Researcher: The target is an HPr domain-containing protein from Planctomycetota, and the starting design is a nanobody. How does the one sit on the other?
Target: MEQRQLDMSQETLSRKVVVGMRQGLHARPADLLAREARKWQSRIELIAESQRVNGKSILEVLTLAAEAGTRLVIEATGPDAQEALEAIGHLFERNFNEYENDNKQVF
Starting nanobody: EVQLVESGGGLVQPGGSLRLSCAASGRTSSILISGWFRQAPGQEREFVALINASGSWIDYSDSAKGRFTISRDNAKNTVYLQMNSLKPEDTGVYFCAANLRGVELTEYWGQGTQVTVSS

Co-folded model of the target and the binder:
């Protein structure tokens, strides 16, 4: 806990990401995502269509059944929301280091 | 609305085997994904093996792959974890977990069963 100056505002920040892994958002990337999300104080949610899941829970993330190419929105609400979105977004940018070609699409 | 009861833990020597069972009761027809997690003292809980309701999708952690096998018997609403070639690093409390389809996604956890691998 570094800074506690936030005033309980319920500011929600969001970021669009794409599932680039050929096997989709399967157990390994879902686990890595949940582990990263748990490092942050903010509430982390993933949204696909009308489905909203807790990004800190591997079981809920897997419920999305997000295949390769699926577009997701990540929402973060809390004192470290921006940093959390940056960290989680970085995982998606790197395709969770799964065996993909080097000409990955950006952001 | 779902209860999960683990069994089959115990003390075993390195190289040994154990079979864990997770019996589910309640609204079991709503289960989407279930499986096994473990927690060693001072560590975060980590997934071991996961399986969907039909058994058509299964995934393993790196530490479990090749040594552990998850399976299910839908007639008995039971999920199994066959653990072979056990190592001291596998020591921990093993939890069964499941989530359910519904308006509110809810995770359910068993109370855990102790697995100890030591000479």
């Amino acid at each position: 806990m570094e800074q506690r100056q936030l005033d309980m505002s319920q500011e929600t920040l969001s970021r669009k990401v794409v599932v680039g892994m050929r096997q989709g958002l399967h157990a390994r990337p879902a686990d890595l995502l949940a582990r990263e999300a748990r490092k942050w104080q903010s509430r982390i949610e993933l949204i696909a269509e009308s489905q909203r899941v807790n990004g800190k829970s591997i079981l809920e993330v897997l419920t999305l059944a997000a295949e390769a190419g699926t577009r997701l929105v990540i929402e973060a609400t809390g004192p470290d929301a921006q940093e959390a979105l940056e960290a989680i977004g970085h995982l998606f940018e790197r395709n969770f280091n799964e065996y993909e070609n080097d000409n990955k699409q950006v952001f | 609305e779902v209860q999960l009861v683990e069994s089959g833990g115990g003390l075993v020597q390195p190289g040994g085997s154990l079979r864990l069972s997770c019996a589910a009761s309640g609204r079991t027809s709503s289960i989407l994904i279930s499986g096994w997690f473990r927690q060693a003292p001072g560590q975060e809980r980590e997934f071991v093996a996961l399986i969907n309701a039909s058994g058509s999708w299964i995934d393993y952690s790196d530490s479990a792959k090749g040594r552990f096998t998850i399976s299910r018997d839908n007639a008995k609403n039971t999920v199994y974890l066959q653990m072979n070639s056990l190592k001291p690093e596998d020591t921990g409390v093993y939890f069964c977990a499941a989530n359910l389809r519904g308006v509110e996604l809810t995770e359910y956890w068993g109370q855990g069963t102790q697995v100890t691998v030591s000479s």

Modeller: Numbering runs sequentially along each chain. The modelled interface centres on a greasy helical patch of the target, I58, L59 and L62, with A27 and D31 to one side and S57, E60 and T63 around it. From CDR1, the binder's I33 rests against target L59 and L62. Framework F37 covers I58 and L59, while F47 reaches A27, D31 and I58. In CDR2, W57 lies on L62, and D59 hydrogen-bonds to H26 and to the backbone of A27. In CDR3, N99 hydrogen-bonds to the backbone of L59, L105 sits against E60 and T63, and E107 hydrogen-bonds to S57. Two framework acids, E44 and E46, form salt bridges with target R38 and R35. Every gain, loss or neutral effect we discuss is a computed estimate, as are the structures; none has been measured.

Researcher: Take CDR3 first. What does the double variant A97I/E107V do?

Modeller: Its predicted affinity decreases sharply, so the template stays unchanged. In the template, A97 only grazes target L59, while E107 holds S57 and touches L59, despite lying near another acid, E60. The variant has no reliably predicted placement, so its new contacts can't be read. Valine can't replace E107's hydrogen bond, which may matter, but the pair doesn't separate the two substitutions.

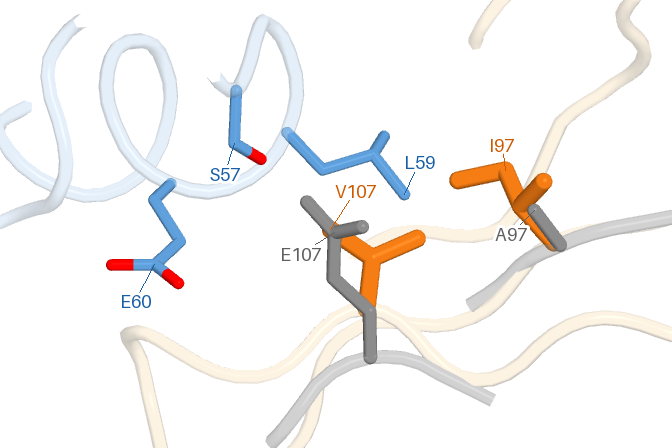
A97I/E107V laid onto the earlier design's pose, with the old side chains gray, the new ones orange and target S57, L59 and E60 blue. Only one of the repeated predictions is pictured each time, with dashes for its possible hydrogen bonds; only those that persist from model to model count as bonds in the text.

Researcher: And E107G, a single substitution at that CDR3 position?

Modeller: This variant is predicted to destabilize the complex strongly, and the template stands. Glycine has no side chain to bond to target S57 or cover L59, and the model finds no dependable pose. Here the loss belongs to position 107 alone. It suggests that the glutamate's hydrogen bond is worth more than any relief from the nearby charge of E60.

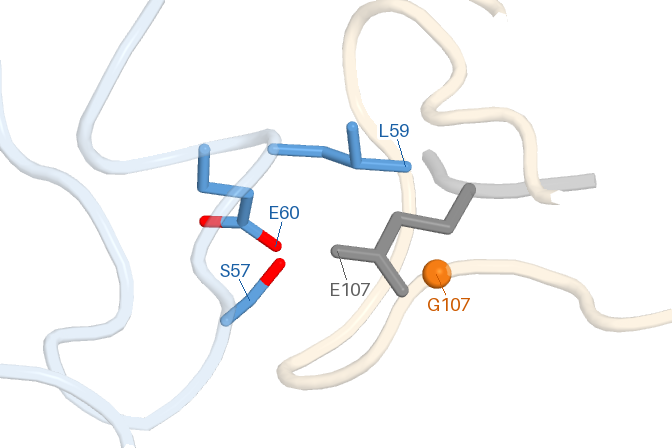
Close-up of E107G with target S57, L59 and E60.

Researcher: Moving to CDR2, how does L50F fare?

Modeller: It comes out behind in the prediction and isn't kept. L50 lightly touches target A27, I58, L59 and L62; F50 makes firmer contact with L59 and L62. Yet the binder shifts, and although F47 gains L62, I33 loses both L59 and L62, and E44 loses its salt bridge with R38. The larger ring probably gains its contacts at its neighbours' expense.

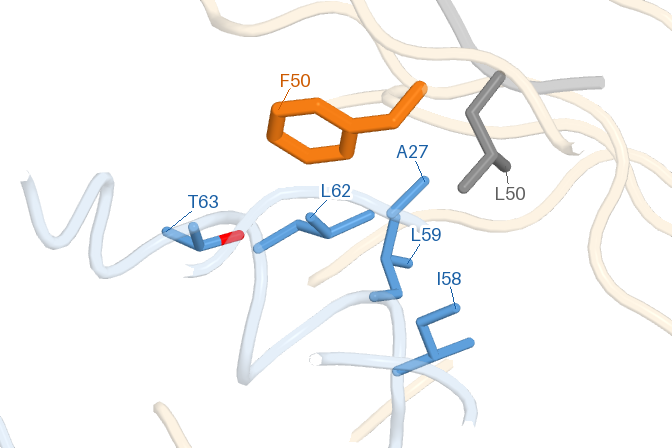
Close-up of L50F with target A27, I58, L59, L62 and T63.

Researcher: What about L32T, in CDR1?

Modeller: It scores far below the template in predicted affinity, so L32 remains. That leucine only brushes target T63, and T32 keeps no lasting contact at all. The wider losses are more telling: E44's salt bridge with R38, N99's hydrogen bond to the backbone of L59, and L105's contact with T63. The effect may be largely indirect, though the contacts don't show how.

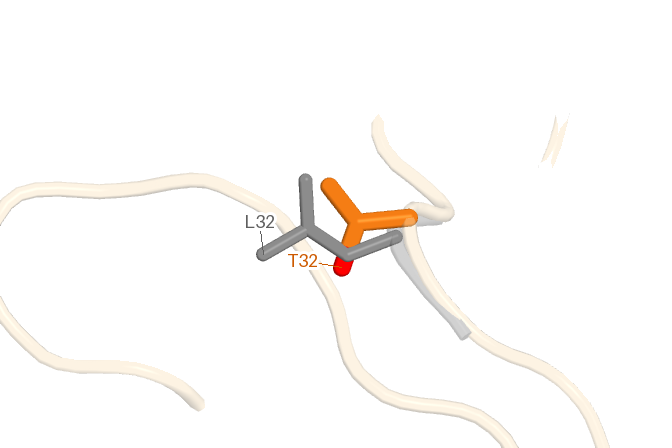
Close-up of L32T, with the old binder laid onto the new pose and no target residue near enough to draw.

Researcher: D59Y, then, at the CDR2 aspartate?

Modeller: Predicted affinity drops steeply, and the template keeps D59. The aspartate bonds to target H26 and to the backbone of A27, and also touches the A27 side chain. With tyrosine, no trustworthy pose emerges. The much bulkier side chain may simply be hard to fit there.

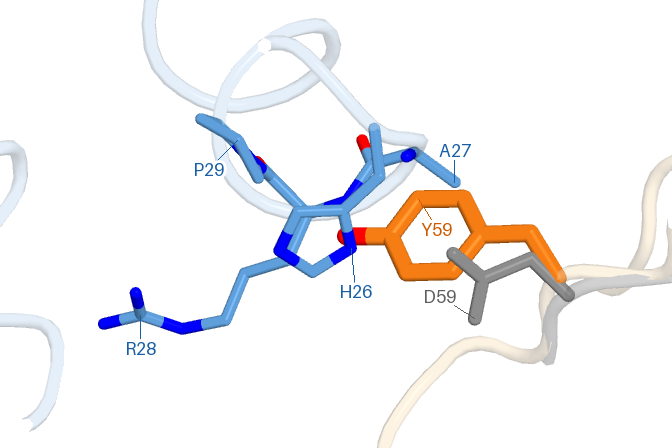
D59Y laid onto the earlier design's pose, with target H26, A27, R28 and P29.

Researcher: Does the picture differ when the same substitution is paired with another, as I33F/D59Y?

Modeller: The pair also comes out behind the template, though by a more moderate margin, and is dropped. F33 rests on target L59 and T63, giving up L62, while Y59 now leans on L62. The pose moves: F47 gains L62 but leaves D31 and I58, and E44 loses R38, even as W57 reaches T63 and N99 bonds to E60. Two added aromatics probably crowd the patch, but neither can be blamed separately.

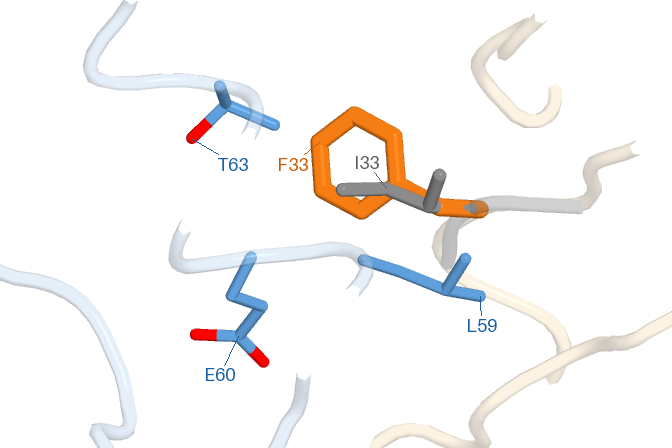
Close-up of I33F from the I33F/D59Y variant, with the old binder laid onto the new pose and target L59, E60 and T63 drawn.

Researcher: Suppose only I33 changes, and conservatively: I33L?

Modeller: This one is predicted to destabilize the complex, and I33 stays. L33 still covers target L59 and L62, so the local contacts look intact; the listed loss is E44's salt bridge with R38. Leucine matches isoleucine in size and greasiness, so side-chain shape may be what counts.

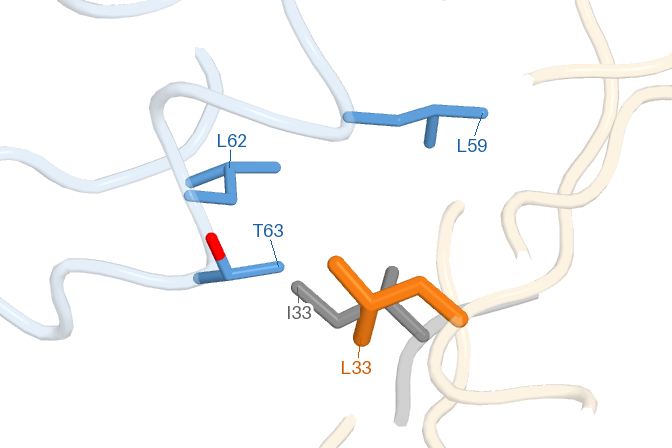
Close-up of I33L with target L59, L62 and T63.

Researcher: And I33T, which makes the same CDR1 position smaller and more polar?

Modeller: It scores far below the template in predicted affinity and isn't carried forward. I33's contacts with target L59 and L62 have no readable replacement, because the variant settles into no credible pose. Threonine is branched like isoleucine but shorter and more polar, a likely poor match for two leucines.

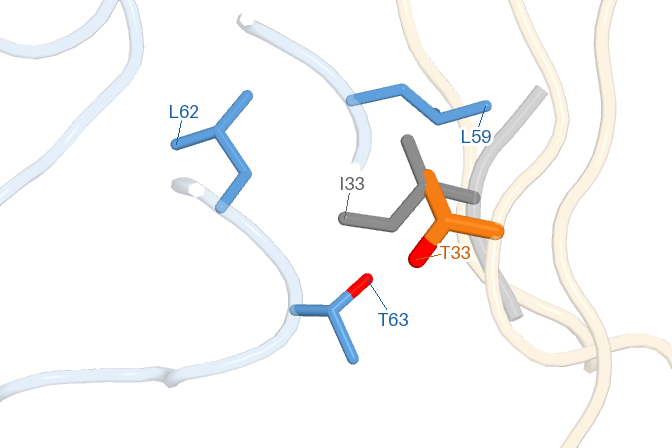
Close-up of I33T with target L59, L62 and T63.

Researcher: Back in CDR3, what happens with N99D/E107V?

Modeller: Predicted affinity decreases by a wide margin, leaving the template as it was. N99 bonds to the backbone of target L59 and touches its side chain; E107 holds S57. Neither new residue has a pose worth interpreting. Losing E107 may account for much of this, given how E107G fares, but D99's share stays unknown.

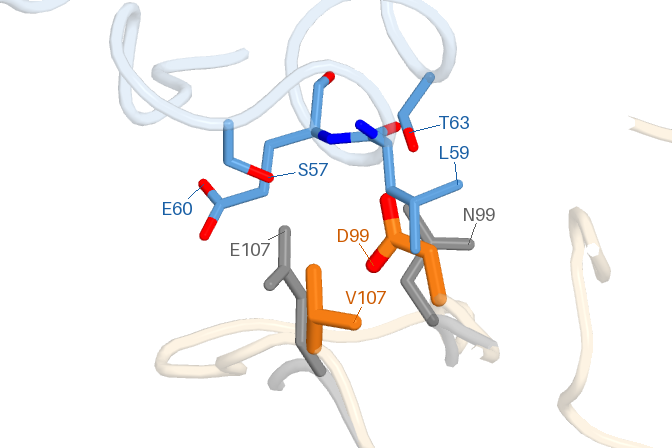
N99D/E107V laid onto the earlier design's pose, with target S57, L59, E60 and T63.

Researcher: E104R reverses a charge elsewhere in CDR3. What is its effect?

Modeller: It comes out ahead in the prediction, and R104 joins the template. Neither the old glutamate nor the new arginine keeps a steady contact with the target. The contacts therefore don't explain the gain.

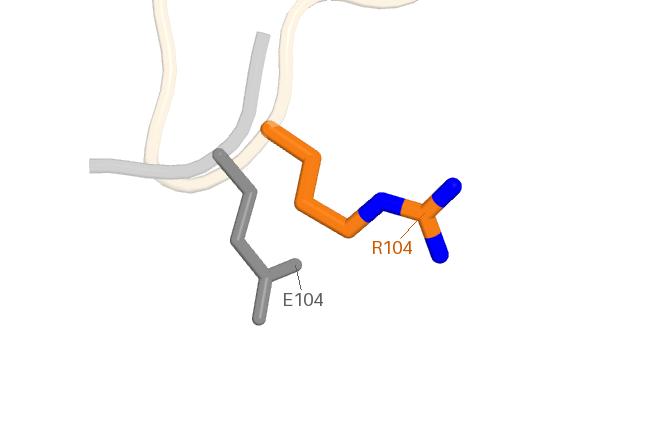
Close-up of E104R, with no target residue near enough to draw.

Researcher: On that updated template, how does I31P/N99L do?

Modeller: The pair is predicted to stabilize the complex further, so both substitutions are carried forward. In CDR1, residue 31 has no steady target contact either way. In CDR3, L99 gives up N99's hydrogen bond to the backbone of target L59 but rests against both L59 and E60. The backbone of R45 also bonds to R35, while L105 loses T63. A greasy side chain plausibly suits L59, yet the gain can't be divided between the two substitutions.

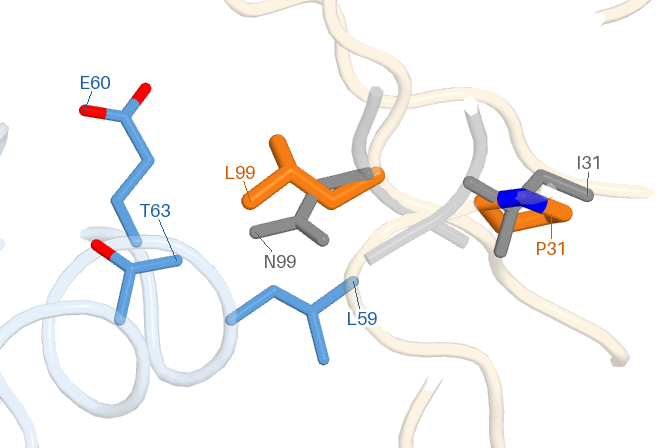
Close-up of I31P/N99L with target L59, E60 and T63.

Researcher: D59 again, this time as D59G?

Modeller: It is roughly level with the template in predicted affinity, so D59 stays. Glycine gives up the bonds to target H26 and the backbone of A27, and merely skims A27. F47 loses R28, but L50 gains I58 and W57 gains A27, which may compensate. Since removing the side chain costs so little here, bulk looks the likelier problem with tyrosine.

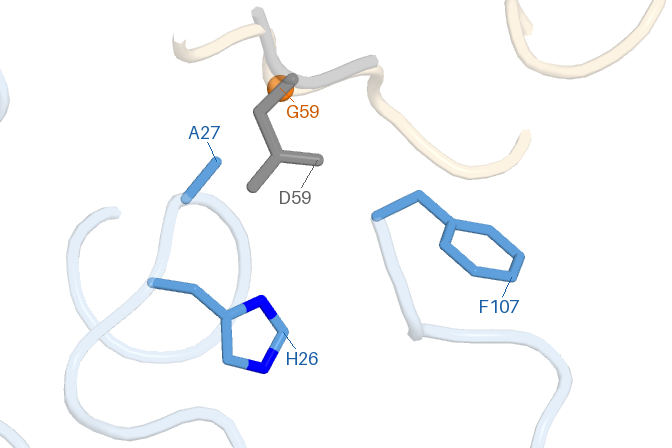
Close-up of D59G with target H26, A27 and F107.

Researcher: What of L105R, in CDR3 near an acidic target residue?

Modeller: Predicted affinity decreases, and L105 is retained. The leucine rests against target E60; R105 instead hydrogen-bonds to T63. A salt bridge with E60 might seem natural, but none appears in the model. The new bond probably doesn't repay the lost packing.

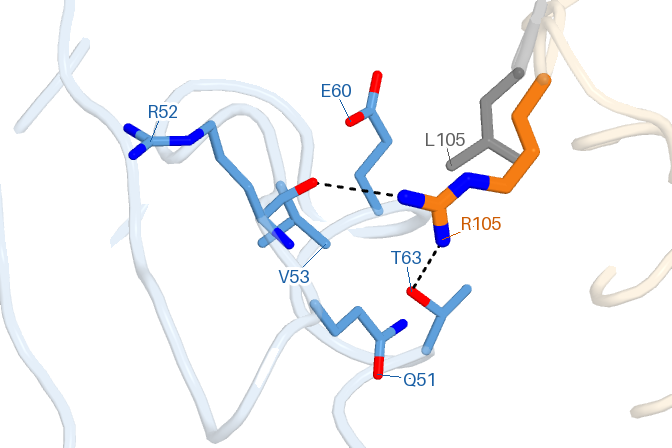
Close-up of L105R with target Q51, R52, V53, E60 and T63.

Researcher: How does L50F behave on the present template, with P31, L99 and R104 in place?

Modeller: Now it scores above the template in predicted affinity, and F50 is carried forward. The ring settles against target A27 and L62, and W57 gains A65. E44 and the backbone of R45 both let go of R35, and F47 leaves R28. This time I33 isn't displaced, so the greasy contacts probably add up instead of competing.

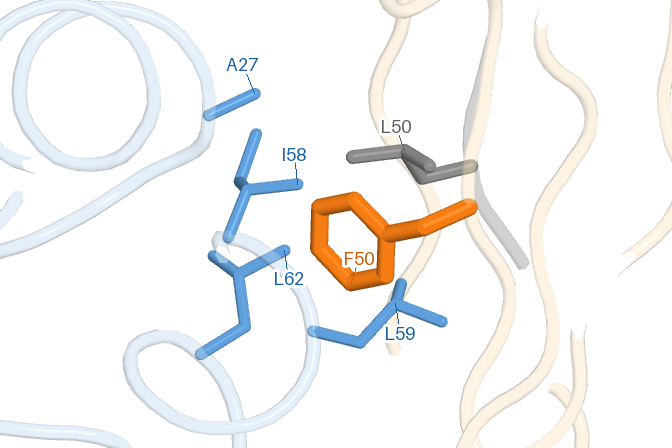
Close-up of L50F with target A27, I58, L59 and L62.

Researcher: With F50 in the template, what does E107W do?

Modeller: It is predicted to destabilize the complex severely, and E107 stays. W107 gains plenty: contact with target L59 and L62, and hydrogen bonds to T63 and the backbone of L59. But S57 is lost and the pose shifts, costing I33 its hold on L59, F47 its place on A27 and W57 its contact with A65. A side chain this large probably pushes the others out of position.

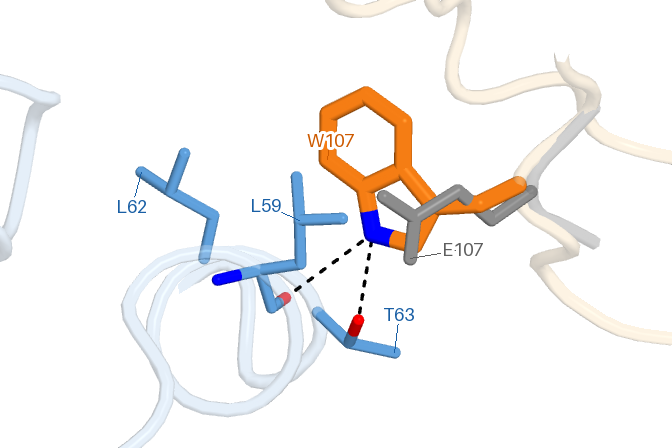
Close-up of E107W, with the old binder laid onto the new pose and target L59, L62 and T63 drawn.

Researcher: And G35I, at the CDR1 glycine?

Modeller: This variant falls far behind in the prediction, so G35 remains. The glycine just grazes target L59, whereas I35 covers I58 and L59. E44 and the backbone of R45 regain R35, but F37 loses L59. The added bulk probably crowds a spot that F37 already fills.

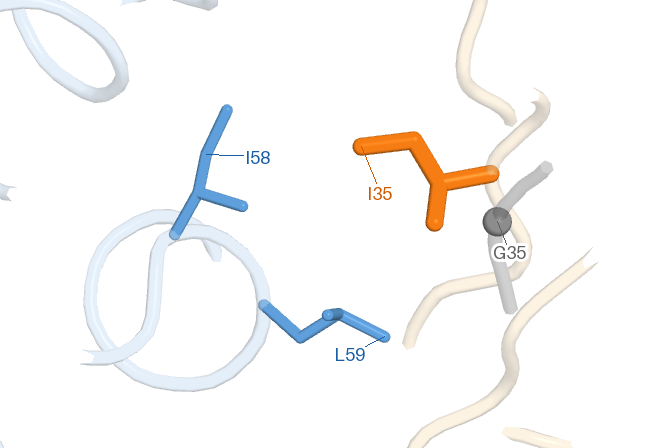
Close-up of G35I with target I58 and L59.

Researcher: Which design stands at the end, and what does it teach about this target?

Modeller: The best design carries I31P, L50F, N99L and E104R, and its predicted affinity is far above the starting nanobody's.
Final nanobody: EVQLVESGGGLVQPGGSLRLSCAASGRTSSPLISGWFRQAPGQEREFVAFINASGSWIDYSDSAKGRFTISRDNAKNTVYLQMNSLKPEDTGVYFCAALLRGVRLTEYWGQGTQVTVSS

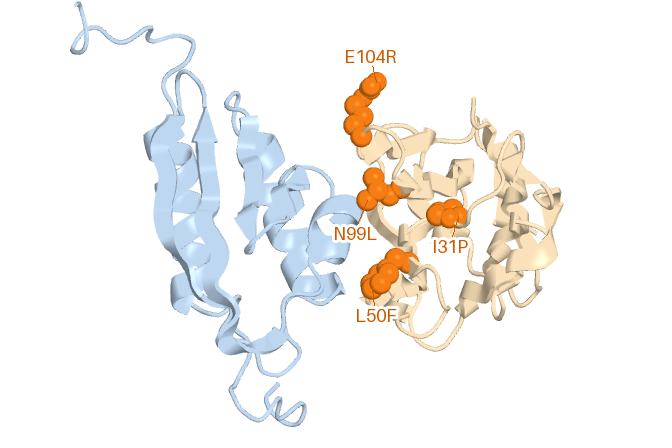
The whole final complex, with the target pale blue, the binder pale orange and the side chains that differ from the start shown as orange spheres.

Researcher: So what does this target want from a binder?

Modeller: The predictions favor a close-fitting greasy surface over target I58, L59 and L62, reaching A27 and A65. I33, F37, F47, F50 and W57 provide most of it. Position 33 favors isoleucine: leucine and threonine both lose, while phenylalanine was only tried alongside D59Y. Position 50 accepts phenylalanine, but only in the later template, so its value depends on its surroundings. Leucine at 99 looks suitable, though its gain came together with I31P.

At the edge, E107 should stay, bonded to S57; glycine and tryptophan each lose badly there, and valine does so in company. L105 is better greasy than charged. Position 59 tolerates aspartate or glycine, but tyrosine looks too bulky. G35 is best left small, and L32 kept, even though it hardly meets the target. R104 helps for reasons the contacts don't reveal. Above all, avoid judging a substitution by its own new contacts: E107W and G35I both gain some, and both are predicted to bind far worse.